# Substitutions in a minibinder against the molybdopterin synthase sulfur carrier subunit

The target was the molybdopterin synthase sulfur carrier subunit from Viridiplantae.

Target sequence: MESQGKENDNVVVDVLFFARAREIAGVSQMKLELRASSTTRDCVEELLSRFPGLEEIKGVLIVALNHEYVCEPSQLKHGDEVALIPPVSGG

Starting binder sequence: SVTNLFRRGYRLAESVLERGELDLDEARRVKQELEDAYRRLGEPILLAAAFLVAHIIYFARDVAELGDPNAIRYFRIIADVFEKFAEKAAAAQ

Folding the sequences together gives this model.
Amino acid sequence: MESQGKENDNVVVDVLFFARAREIAGVSQMKLELRASSTTRDCVEELLSRFPGLEEIKGVLIVALNHEYVCEPSQLKHGDEVALIPPVSGG
Amino acid sequence: SVTNLFRRGYRLAESVLERGELDLDEARRVKQELEDAYRRLGEPILLAAAFLVAHIIYFARDVAELGDPNAIRYFRIIADVFEKFAEKAAAAQ
Repeated sequence: MESQGKENDNVVVDVLFFARAREIAGVSQMKLELRASSTTRDCVEELLSRFPGLEEIKGVLIVALNHEYVCEPSQLKHGDEVALIPPVSGG
Repeated sequence: SVTNLFRRGYRLAESVLERGELDLDEARRVKQELEDAYRRLGEPILLAAAFLVAHIIYFARDVAELGDPNAIRYFRIIADVFEKFAEKAAAAQ
């Protein structure tokens, strides 16, 4: 029995991919649907599932939520913007 | 001070957005000073700020010379992050 997608609890966030993350994902932006209780950590884990290559940069990835650095999981709202900012090589 | 480092980071991003110019020597100094502060203080925000300066250096041409809309959006995010970093640091002094 499937109940997913029938109850509109979900939030849709805009994910922005920069630098190496954009190269791995193959796009600069996408919309991602997550459960209403989802955090920025849940968002990143879903992106790792969809783009396994992101594992390469997972440990050094900076996450910005609505232009603000996130160091702990933060609750997501519909329409939030989640930017993935990995380190860059060189200077 | 840390607040001044964040404000310098903000100005680097804004210089590229507003004038298409990056003072590369200043960018490298700010990055190094943020890294040094991180080694001293251990605060993750300082390492994150140093990474953001590295992004400014890496993508400045995409904004200044190419006018790449994705790079411009990226620099706006970086500038806003630095501004918030500076606000938090100033409030904690």

All structures and effects described here came from computational prediction, and none was confirmed by experiment.

## 1. D80V

In the starting design, D80 on binder helix 4 lay against target H67 and formed a hydrogen bond with it. Predicted affinity was lower with valine, so the starting design remained the current lead. The variant could not be placed reliably on the target, possibly because a valine side chain cannot supply that hydrogen bond.

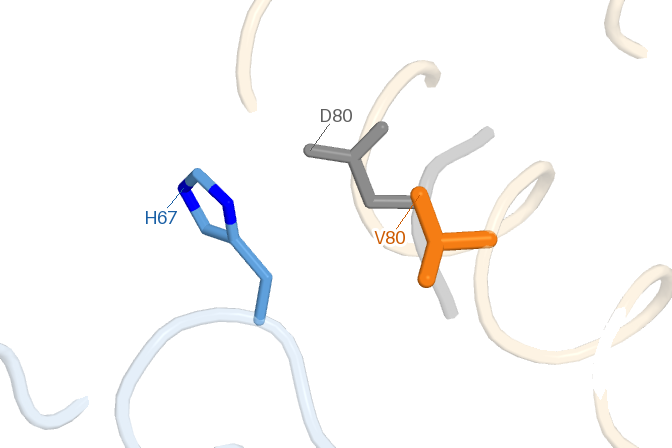
D80V beside target H67, with the old side chain in gray, the new one in orange and the target residue in blue. Only one of the repeated predictions is pictured each time, with dashes for its possible hydrogen bonds; the description keeps to bonds found in a majority of the models.

## 2. H55N

H55 on binder helix 3 touched target I85, P87 and V88 and hydrogen-bonded to the backbone of P86. Asparagine produced a large predicted gain and was carried forward. N55 kept the backbone bond and the V88 contact but no longer touched I85 or P87, and binder F51 also lost contact with P87. The smaller amide may make the same bond with less crowding.

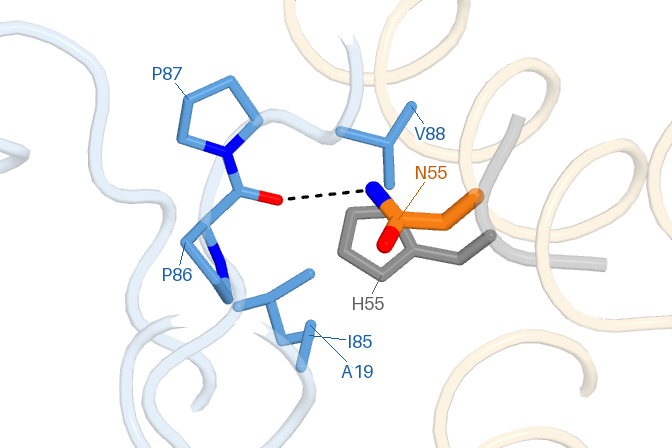
H55N with target A19, I85, P86, P87 and V88.

## 3. D80S

This step put serine in place of binder D80, the hydrogen-bond partner of target H67. The substitution was expected to reduce affinity sharply and was dropped. No dependable binding arrangement emerged. Serine can form hydrogen bonds, but it may lack the reach or charge needed here.

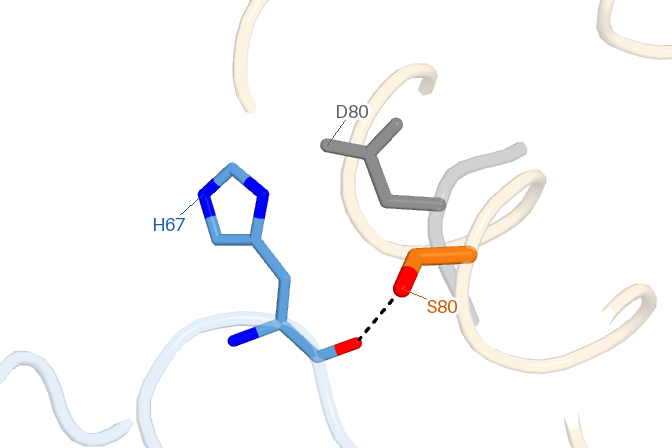
D80S next to target H67.

## 4. D80T

Threonine was next to replace the aspartate facing target H67. It was predicted to impair binding severely, and D80 was retained. The modelled complex was again uncertain. As with serine, a short neutral hydroxyl appeared to be a poor substitute for the carboxylate.

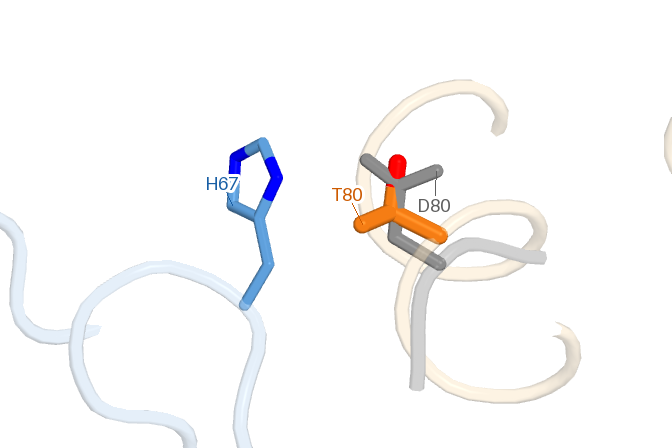
D80T next to target H67.

## 5. F51Y

F51 on binder helix 3 rested against target I62 in the current lead. The tyrosine variant was inferior by the score and was set aside. Y51 touched both I62 and target P87, and binder N70 gained a hydrogen bond to target R22. These added contacts did not explain the loss, although a longer aromatic side chain may fit this site less easily.

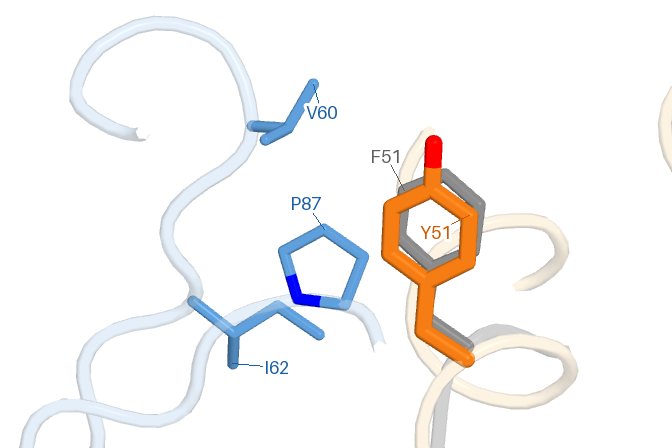
F51Y with target V60, I62 and P87.

## 6. R76L

Leucine replaced R76 on binder helix 4, which only grazed target H67. A large predicted loss followed, and arginine stayed. L76 made no consistent target contact, while binder F51 reached target P87 and binder N70 hydrogen-bonded to target R22. The contacts offered no clear cause, but arginine might contribute through its charge or by supporting its own helix.

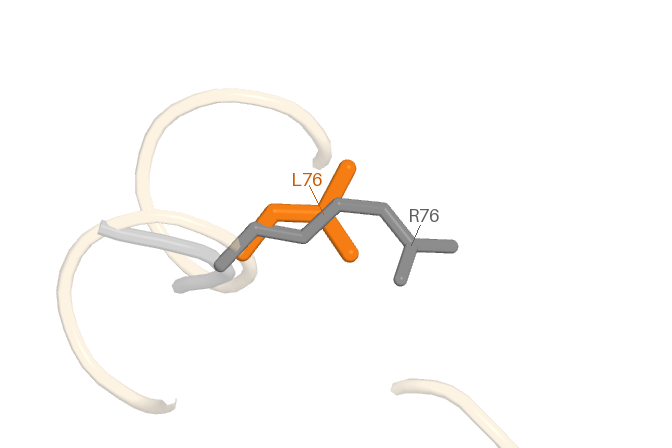
R76L, with no target residue near enough to be drawn.

## 7. R73P

Binder R73, changed here to proline, touched target L16, hydrogen-bonded to Q29 and formed a salt bridge with E81. Predicted affinity was much lower, leaving the current lead unchanged. The variant had no well-defined position on the target. Proline can make neither polar interaction and, lacking a backbone NH, probably also disturbed helix 4.

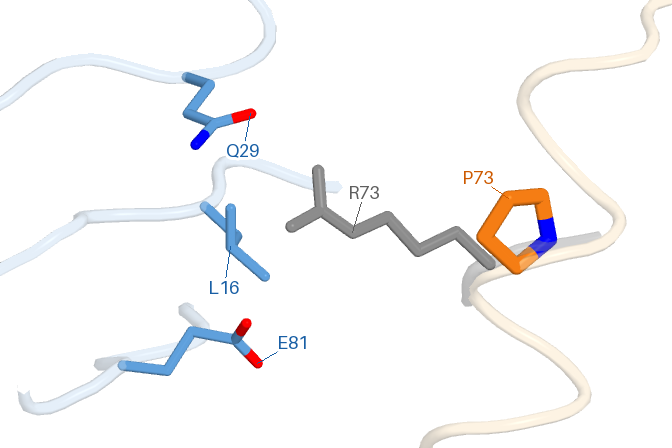
R73P overlaid on the earlier design's pose, with target L16, Q29 and E81.

## 8. A54G

A54 on binder helix 3 made only marginal contact with target V88. Trimming it to glycine was expected to reduce affinity greatly, so alanine was kept. G54 remained at the fringe of V88; elsewhere, binder F51 gained contact with target P87 and binder V81 lost contact with target H67. Glycine favors helices much less than alanine does, which may have mattered more than the direct contact.

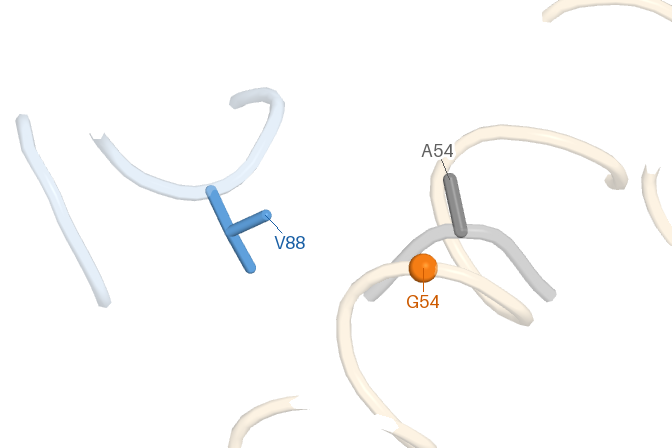
A54G near target V88.

## 9. F51Q

Glutamine was substituted for binder F51, whose ring lay against target I62. The change was predicted to improve binding, and H55N+F51Q became the current lead. Q51 still touched I62, so the contacts alone did not account for the gain. Together with the tyrosine result, it suggested that a slimmer, flexible polar side chain suits this site better than a ring.

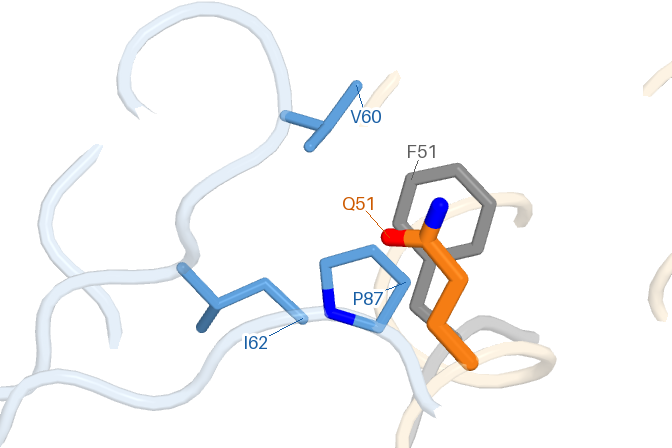
F51Q with target V60, I62 and P87.

## 10. P44W

This step introduced tryptophan at P44 on binder helix 3, where proline lightly brushed target Y69. The variant was far inferior by the score and was discarded. W44 packed against Y69, but binder V81 lost its contact with target H67. The bulky indole may have shifted the binder's fit along this target loop.

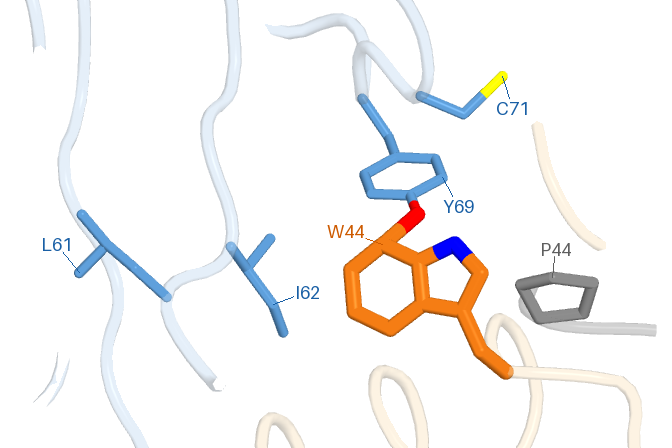
P44W with target L61, I62, Y69 and C71.

## 11. F59Y

F59 on binder helix 3 contacted target A19. With tyrosine, predicted affinity was essentially unchanged, and phenylalanine was retained. Y59 kept A19 and added target V88, while binder V81 lost target H67. The site appeared to accept either ring, with no net benefit from the hydroxyl.

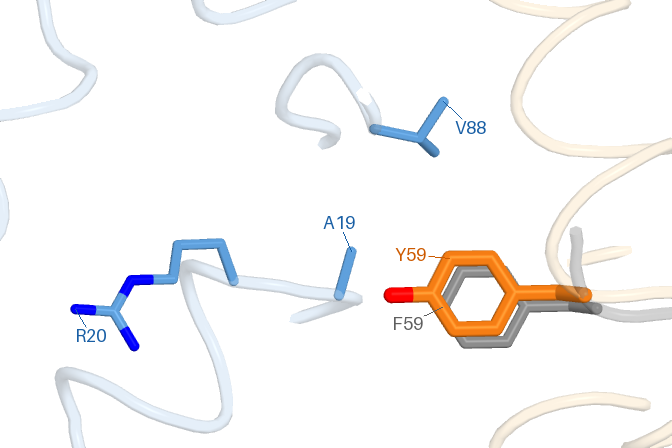
F59Y with target A19, R20 and V88.

## 12. L52E

Glutamate replaced binder L52, which sat against the hydrophobic target residues I62 and I85. The result was a large predicted loss, and leucine stayed. E52 left both isoleucines to touch and hydrogen-bond with target Y69, which binder V81 now also contacted. Binder A48 lost target I62, and binder N55 switched its backbone partner from target P86 to V88. The cost of burying a charge against nonpolar side chains probably drove this rearrangement.

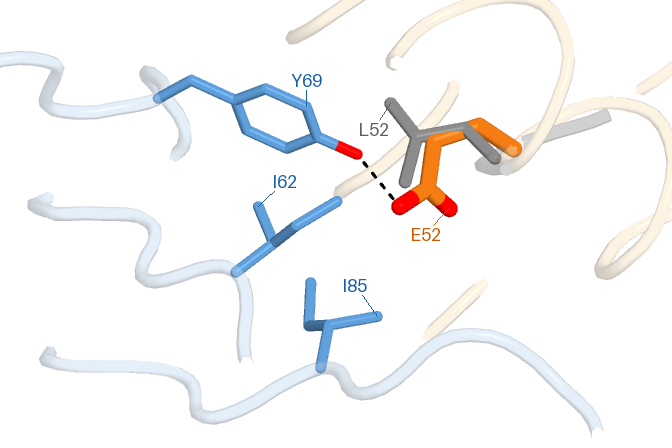
L52E with target I62, Y69 and I85.

## 13. D80T

Threonine was tested again at binder D80, now in the H55N+F51Q background, where aspartate still touched and hydrogen-bonded to target H67. Predicted affinity was far lower, and the substitution was not adopted. T80 remained against H67 but made no hydrogen bond. This supported the inference from valine and serine that the carboxylate's polar interaction mattered more than contact alone.

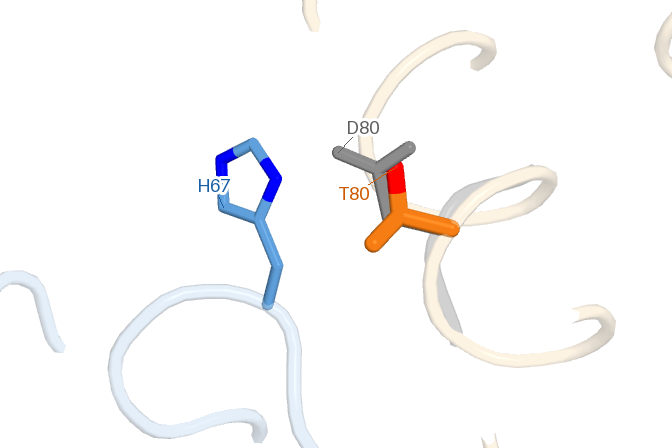
D80T shown with target H67.

## 14. F85E

F85 on binder helix 4 leaned on target Y69. Exchanging it for glutamate was predicted to impair binding strongly, so the current lead stood. The complex was too uncertain for new contacts to be assigned. A carboxylate presumably could not replace the nonpolar packing between the two rings.

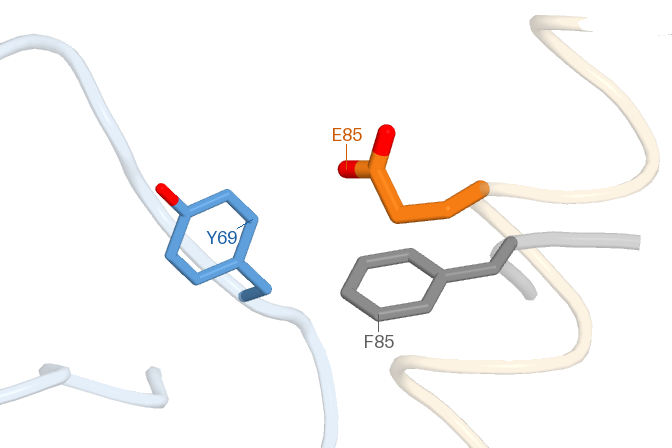
F85E beside target Y69.

## 15. Y74L

Y74 on binder helix 4 lay against target F18 and I85. Leucine at this position was expected to enhance affinity and joined the current lead. L74 preserved both contacts, and binder V81 gained one with target E68. A smaller, fully nonpolar side chain may have let the helix settle more closely onto this hydrophobic patch.

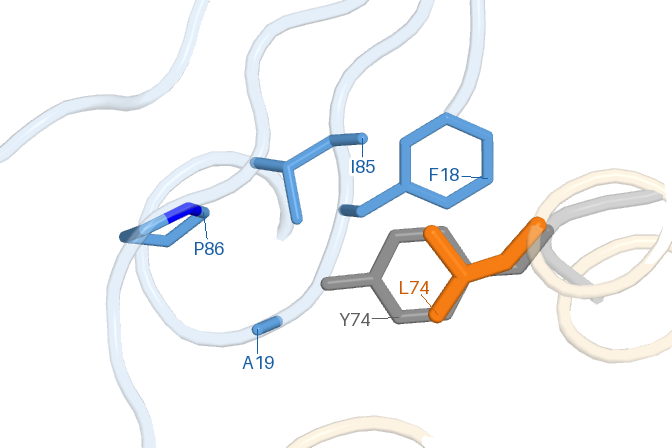
Y74L with target F18, A19, I85 and P86.

## 16. N70D

Binder N70, changed here to aspartate, touched target F18 and R22 and hydrogen-bonded to R22. The variant was comparable by the score, and asparagine was kept. D70 formed a salt bridge with R22 but lost the packing against both residues, and these effects may have roughly cancelled.

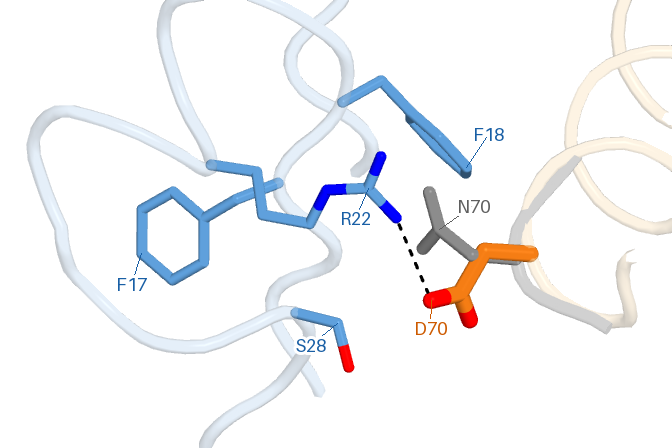
N70D with target F17, F18, R22 and S28.

## 17. I77S

Serine replaced I77 on binder helix 4, which contacted target F18 and H67. The predicted loss was large, and isoleucine was retained. No reliable bound arrangement was obtained. A small polar side chain probably left a gap in the hydrophobic packing against F18.

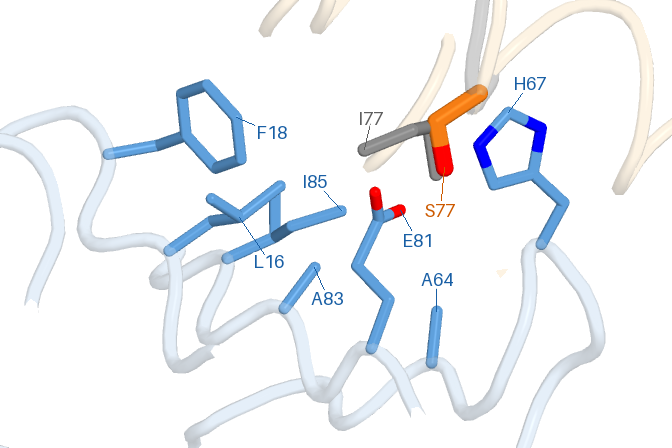
I77S overlaid on the earlier design's pose, with target residues including F18, H67 and I85.

## Final design and target preferences

The best design was H55N+F51Q+Y74L. Its predicted affinity was much higher than that of the starting design, and its interface was modelled with confidence.

Final binder sequence: SVTNLFRRGYRLAESVLERGELDLDEARRVKQELEDAYRRLGEPILLAAAQLVANIIYFARDVAELGDPNAIRLFRIIADVFEKFAEKAAAAQ

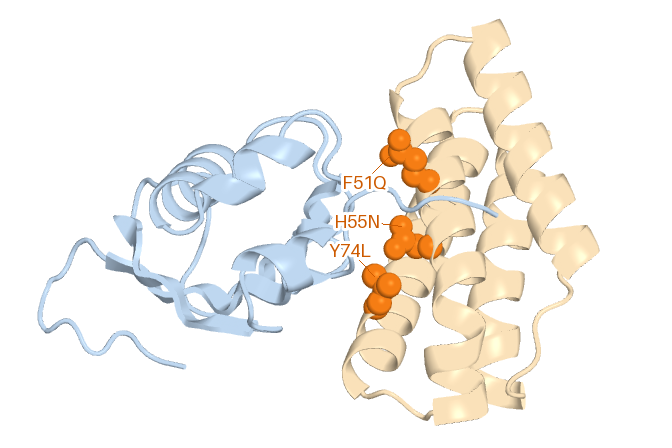
The whole final complex, with the target in pale blue, the binder in pale orange and the side chains changed by H55N+F51Q+Y74L as orange spheres.

The predictions favored nonpolar binder side chains over the target's hydrophobic surface: L52 on target I62 and I85, L74 on F18 and I85, I77 on F18 and H67, and F85 on Y69. Around them, they favored specific polar partners, namely binder N55 for the backbone of target P86, binder D80 for target H67, and binder R73 for target Q29 and E81, although R73 was compared only with proline. Glutamine was preferred to an aromatic ring at binder position 51, where it touched target P87 in the final model. Binder position 59 accepted phenylalanine or tyrosine, and position 70 asparagine or aspartate.

The predictions disfavored glutamate at binder positions 52 and 85, serine at 77, and every tested replacement of D80. They also argued against glycine at 54, proline at 73, tryptophan at 44 and leucine at 76, so even positions with little target contact were not free to vary. Extra contacts alone did not raise predicted affinity, and each retained substitution used a smaller side chain that preserved an existing interaction.